Substitutions in a minibinder against a Salmonella chemoreceptor zinc-binding protein

The target is a chemoreceptor zinc-binding domain-containing protein from Salmonella enterica.

Target sequence: MYSLRGRLKNKLGTLTPREKRYGNKVIALLNGLIEKNEKIQGKLTVSANTIRCTAYSLQVTVLKAIHYQWHERVYMSLLEGKDTFPAEDEHHCVLGRWYQGEGRKCFGSLPAFVRLGDAHGKLHQALSALVQEYHSEKCMPERILTKLDVLETDSQAVITALDELDDSVIRQSVNDVSVSRFPTSQ

Starting binder sequence: SIPDELLRLVEANRVALPAVREVADDFIARLSPERAREWREFVDEFERKQRESSDRMEAFARRERAQ

The predicted pose of the binder on its target:
Amino acid sequence: MYSLRGRLKNKLGTLTPREKRYGNKVIALLNGLIEKNEKIQGKLTVSANTIRCTAYSLQVTVLKAIHYQWHERVYMSLLEGKDTFPAEDEHHCVLGRWYQGEGRKCFGSLPAFVRLGDAHGKLHQALSALVQEYHSEKCMPERILTKLDVLETDSQAVITALDELDDSVIRQSVNDVSVSRFPTSQ
Amino acid sequence: SIPDELLRLVEANRVALPAVREVADDFIARLSPERAREWREFVDEFERKQRESSDRMEAFARRERAQ
Repeated sequence: MYSLRGRLKNKLGTLTPREKRYGNKVIALLNGLIEKNEKIQGKLTVSANTIRCTAYSLQVTVLKAIHYQWHERVYMSLLEGKDTFPAEDEHHCVLGRWYQGEGRKCFGSLPAFVRLGDAHGKLHQALSALVQEYHSEKCMPERILTKLDVLETDSQAVITALDELDDSVIRQSVNDVSVSRFPTSQ
Repeated sequence: SIPDELLRLVEANRVALPAVREVADDFIARLSPERAREWREFVDEFERKQRESSDRMEAFARRERAQ
């Protein structure tokens, strides 16, 4: 266990580019809020359907934000050597509850919704496998790193499915007005 | 109705803004003091503008419902 933390810390300790990447996620979330709302406020006439789809699109923004925090918590748990991993119960996490309720009502007929459910289930399986290995008496660093690679793949699949769902919702509304993007300092 | 959907959109924003702010705060917490101040000021101003926009949208929607 001690050498596992050392190896994971070394790999995670090279996260200077990760700090930049995390900042870009923050900027993307902020710009998403601006762009979605400006579609409504920048028009003198908007349909009720367009407004409704925009509200659904904001649900995707929330889920992405929560997923980024969830993902970061997994890495911090490994780095700090603490058993503070996120909840493993697929149906009690925010995405799981949304998927079974509001998400199904709003998006249940879209192919991307099925893919999201699939990716989400695999993500929880990957977390469960990682946590189980972390607590194993015969824990080996290579097994942790392998399971972390699987988790990263499944995490990206969730984000990709959320983006595909968002794209589908946007296509349902009248698309394509010029929107002011949130300025970046870059 | 348009007013009803606008009120739904207002509520969606009031859920989304804090969720995004939490991610921003996690990022800010890892910055140097000077950089953290710059980002905090930026995000604070962003929040203020978004809240004002939601308030205007809500006022409009409620007025339209009352006719």

All structures and effects here come from a model's predictions of the interface, not from measurements.

1. N13L makes for an essentially unchanged binder in the predictions. Asn13, in the binder's first helix, hydrogen-bonds to target Asn37 and rests against Leu58. Leucine keeps the Leu58 contact but cannot form the bond. Binder Ser53 now bonds to target Asn37, which may offset the loss. The starting binder remains the parent sequence, the best so far and the basis for the next design.

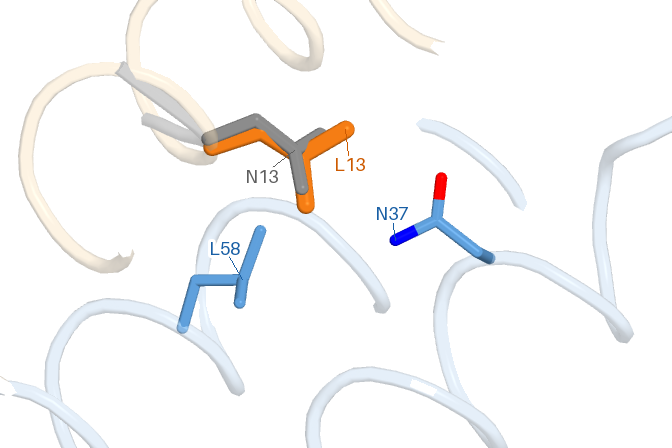
N13L, with the old side chain in gray, the new one in orange, and target Asn37 and Leu58 in blue. Throughout, dashed lines are the polar contacts of just the one model drawn; only those that persist from model to model count as bonds in the text.

2. The predicted grip of the L17D variant on the target loosens sharply. Binder Leu17, in the first helix, only grazes target Leu33, yet with aspartate the binder cannot be placed reliably. So slight a contact does not explain the loss, though a charge may be costly in these nonpolar surroundings.

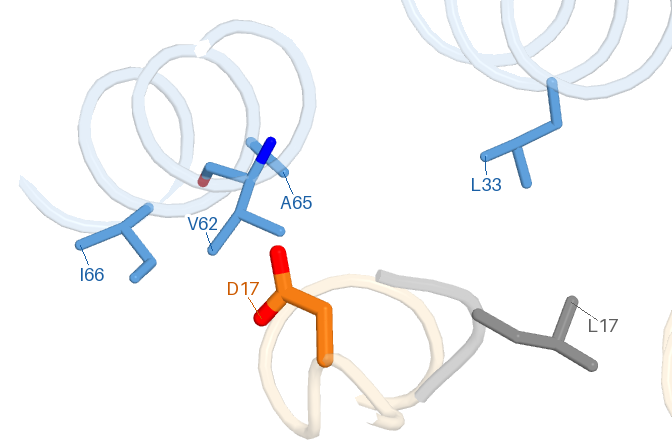
L17D overlaid on the parent's pose, with target Leu33, Val62, Ala65 and Ile66.

3. Predicted affinity for the L17R variant goes far down, again with no dependable model of the complex. Since opposite charges fare alike, the likely requirement is a hydrophobic side chain, perhaps to support the binder's own fold. The parent sequence keeps Leu17.

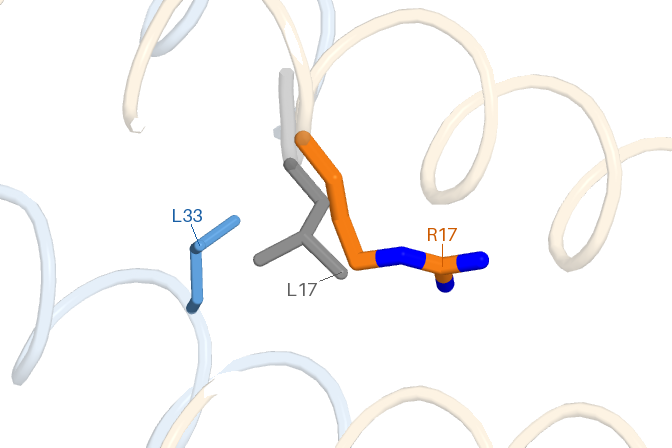
L17R overlaid on the parent's pose, beside target Leu33.

4. Following L9A and S53V, the binder is expected to bind more weakly. Binder Leu9 touches target Ile40, Ile51, Thr54 and Ala55, whereas alanine reaches only Ile40 and Ala55. In the binder's second helix, Val53 lies against target Gln41 but lacks the hydroxyl with which serine bonded to it. Either loss could be responsible, and the pair is dropped.

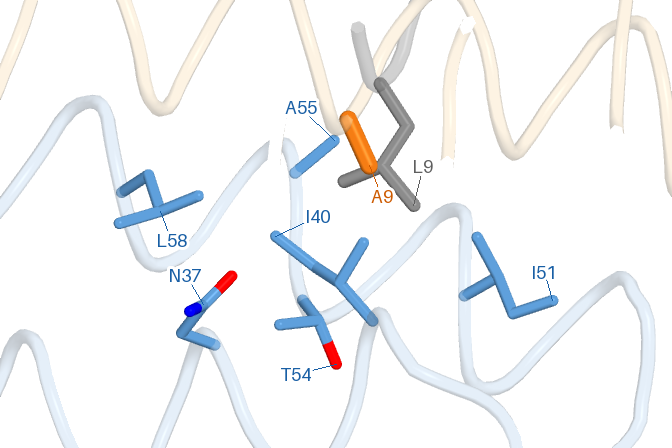
L9A among target Asn37, Ile40, Ile51, Thr54, Ala55 and Leu58.

5. Together, L9F and N13M make for a better predicted binder. Binder Phe9 gives up target Ile51 and adds Lys36 and Leu58. Binder Met13 loses the hydrogen bond to target Asn37 but lies against both Leu33 and Leu58, a plausible home for a flexible, nonpolar chain. Neither substitution can be credited alone, and both enter the parent sequence.

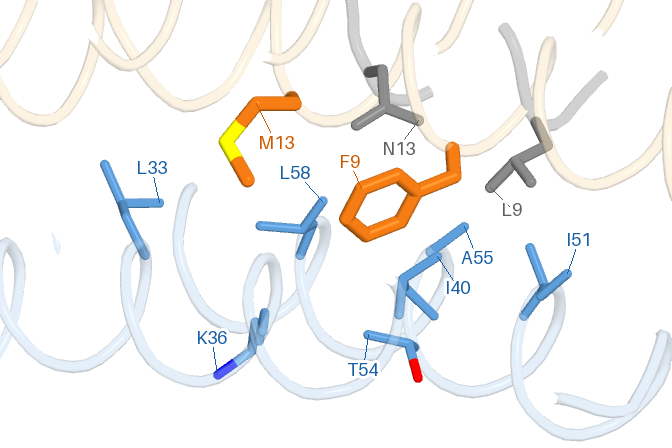
L9F and N13M with target Leu33, Lys36, Ile40, Ile51, Thr54, Ala55 and Leu58.

6. The modelled grip of the F42K variant loosens greatly. Phe42, in the binder's second helix, lies against target Arg7, Leu8 and Lys11, and without it no reliable binding arrangement emerges. An aromatic ring can cover leucine and the hydrocarbon stems of basic residues, while lysine probably brings charge repulsion. Phe42 stays.

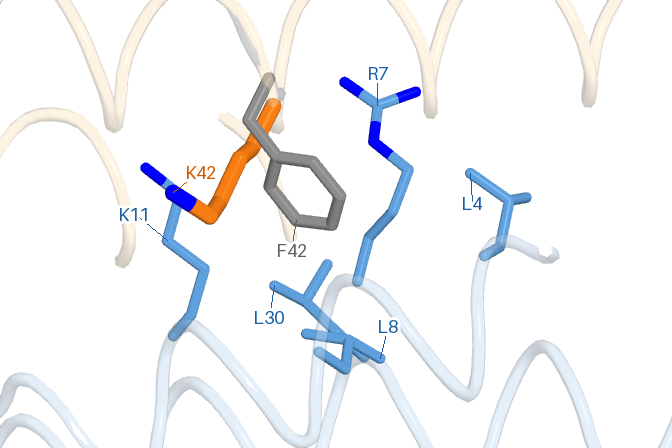
F42K overlaid on the parent's pose, with target Leu4, Arg7, Leu8, Lys11 and Leu30.

7. Predicted affinity for the design with I2T and V20Y falls steeply. Binder Val20 nestles against target Leu29, Leu30 and Leu33, but tyrosine retains only Leu30. Binder position 2 moves from target Ala48 to Leu44, the whole binder shifts, and its Ala12 leaves target Ala55 and Leu58. Tyrosine may be too bulky for the leucine patch, although I2T could also contribute. Neither is kept.

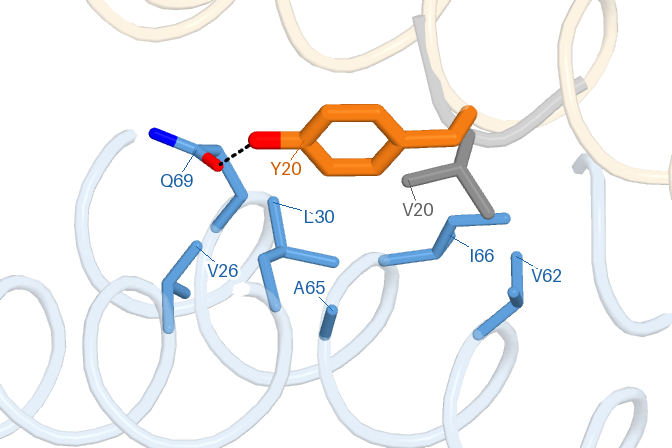
V20Y, with the parent overlaid on the variant's pose, near target Val26, Leu30, Val62, Ala65, Ile66 and Gln69.

8. Following F9A, the binder is predicted to bind more strongly. Of the ring's target partners, alanine keeps only Ile40. Elsewhere, binder Ile2 gains target Leu44, binder Met13 gains target Lys36, and binder Glu45 forms a salt bridge with target Arg7. Binder Lys49 also no longer sits near that arginine's like charge. A small residue may let the helices settle better, which suggests that design 4 suffered from S53V or from lacking Met13. Ala9 joins the parent sequence.

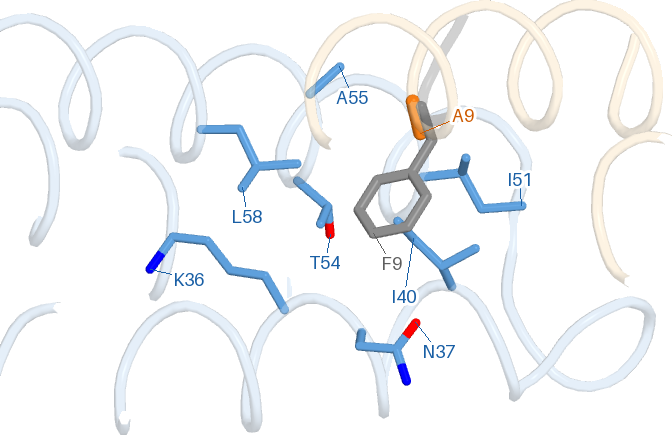
F9A with target Lys36, Asn37, Ile40, Ile51, Thr54, Ala55 and Leu58.

9. A19S with F27M makes for a far worse predicted binder. In the parent's first helix, Ala19 just brushes target Val62 and Ala65, while Phe27 covers target Glu19, Tyr22, Gly23 and Val26. The variant has no trustworthy placement. A flat ring may fill the space over glycine better than methionine does, but the serine's share is unknown. The parent sequence stands.

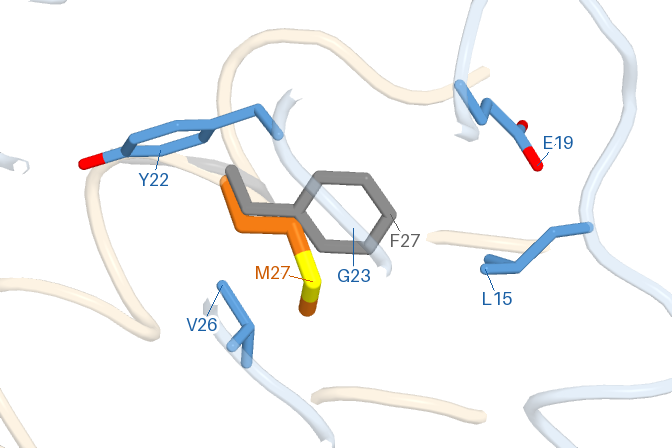
F27M overlaid on the parent's pose, with target Leu15, Glu19, Tyr22, Gly23 and Val26.

10. With A9Y and V23Y, the computed grip on the target loosens. Binder Tyr9 hydrogen-bonds to target Asn37 and adds Thr54, Ala55 and Leu58. Binder Tyr23 loses target Ala65 but reaches Lys25, Val26, Tyr68 and Gln69. Meanwhile, binder Met13 parts from target Lys36 and Asn37. The larger rings may make their contacts at the expense of overall fit, and neither is carried forward.

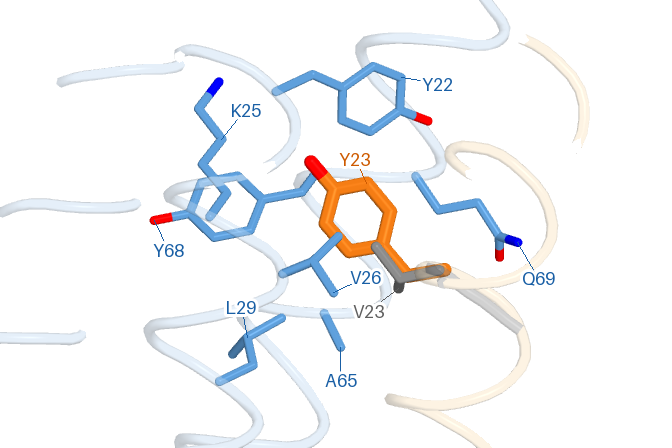
V23Y with target Tyr22, Lys25, Val26, Leu29, Ala65, Tyr68 and Gln69.

11. Predicted affinity for the F42I variant goes down. Isoleucine still meets target Arg7, Leu8 and Lys11, but misses Leu4, which Phe42 touches in the current parent. The penalty is milder than with lysine, suggesting that hydrophobicity helps and the ring's reach adds more. Phe42 is retained.

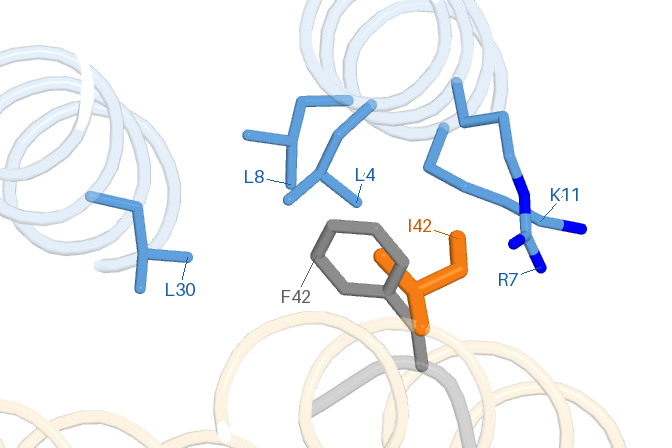
F42I with target Leu4, Arg7, Leu8, Lys11 and Leu30.

12. Following V23L, modelled binding is much weaker. Binder Val23 fits against target Tyr22, Leu29 and Ala65. Leucine keeps Tyr22 but trades the others for Val26, Tyr68 and Gln69, and binder Gln50 loses its hydrogen bond to target Asn37. Like tyrosine, leucine seems unable to sit where the compact valine does. Val23 stays.

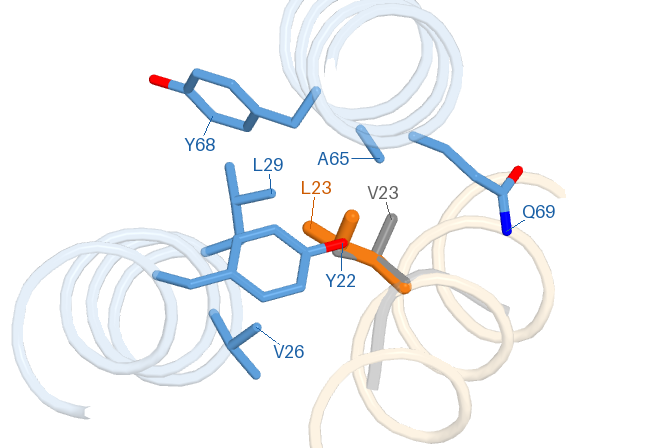
V23L with target Tyr22, Val26, Leu29, Ala65, Tyr68 and Gln69.

13. Q50T with F60W makes for a binder of about the same predicted strength. In the binder's second helix, Gln50 hydrogen-bonds to target Asn37 and Phe60 leans on target Lys43 and Leu44. Neither replacement holds a consistent contact, so these interactions appear dispensable, or are offset in ways the contacts do not show. The parent sequence is unchanged.

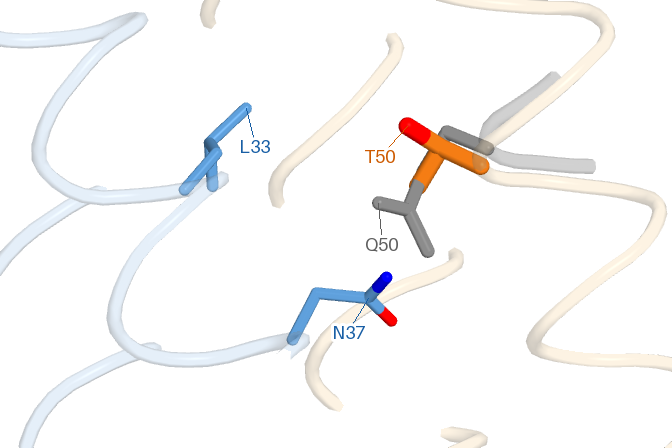
Q50T beside target Leu33 and Asn37.

14. The predicted grip of the design with V20A and V23T loosens drastically, leaving no reliable bound arrangement. Alanine offers less surface to target Leu29, Leu30 and Leu33, and threonine, though shaped like valine, brings a hydroxyl to a largely nonpolar site. Either could be the cause, and the binder keeps both valines.

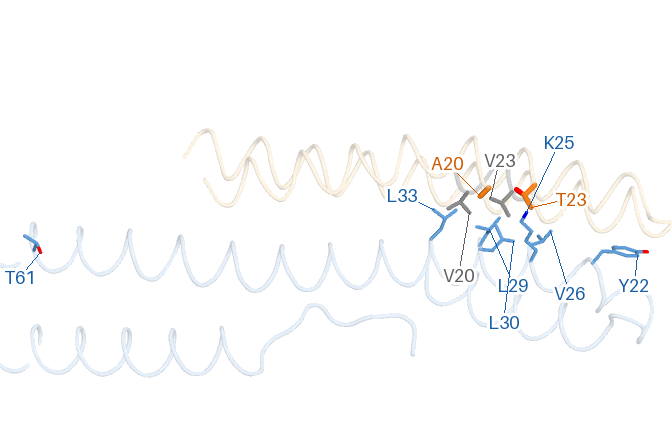
V20A and V23T with target Tyr22, Lys25, Val26, Leu29, Leu30, Leu33 and Thr61.

15. Predicted affinity for the variant carrying E5L and K49E drops sharply. Binder Leu5 retains target Ala48 and Ile51 but loses glutamate's salt bridge to Arg52. Binder Glu49 scarcely reaches target Leu4, against which lysine rested. The salt bridge from binder Asp26 to target Arg73 also disappears. Lost charge pairing is a plausible cause, though the substitutions' effects cannot be separated. Both are dropped.

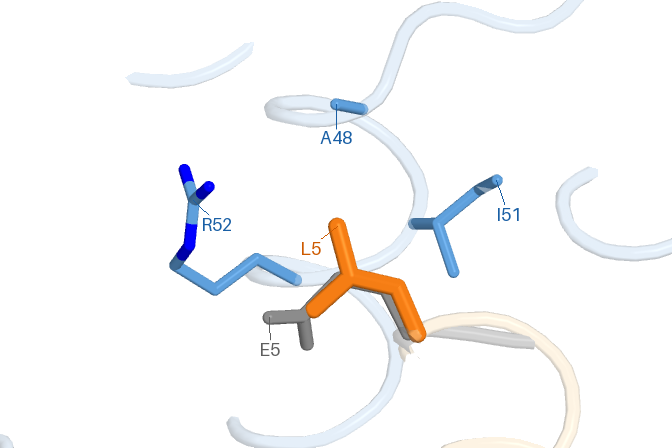
E5L with target Ala48, Ile51 and Arg52.

The best of the series is design 8, which differs from the start by L9A and N13M. It is predicted to bind far better than the start, and its interface is modelled with confidence.

Final binder sequence: SIPDELLRAVEAMRVALPAVREVADDFIARLSPERAREWREFVDEFERKQRESSDRMEAFARRERAQ

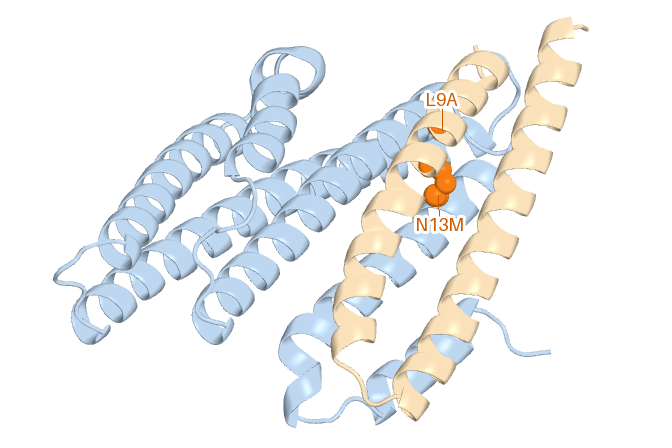
The final complex, with the target in pale blue, the binder in pale orange, and binder Ala9 and Met13 as orange spheres.

For this target, the predictions favor a closely fitted hydrophobic face. On the binder's first helix, that means compact valines at 20 and 23 against the target surface around Leu29, and Phe27 over target Gly23, although only Val23 is tested alone. Met13, between target Leu33 and Leu58, works best alongside a small residue at binder position 9. On the second helix, aromatic Phe42 is preferred against target Leu4, Arg7, Leu8 and Lys11. Around this face, the best design pairs binder Glu5, Asp26 and Glu45 with target Arg52, Arg73 and Arg7, respectively, while binder positions 50 and 60 appear tolerant.

The predictions disfavor charge at binder position 17, lysine or isoleucine at 42, changes in size or polarity at 20 and 23, and replacing Glu5 and Lys49 together. They reward the fit of the whole interface above extra contacts from any one side chain.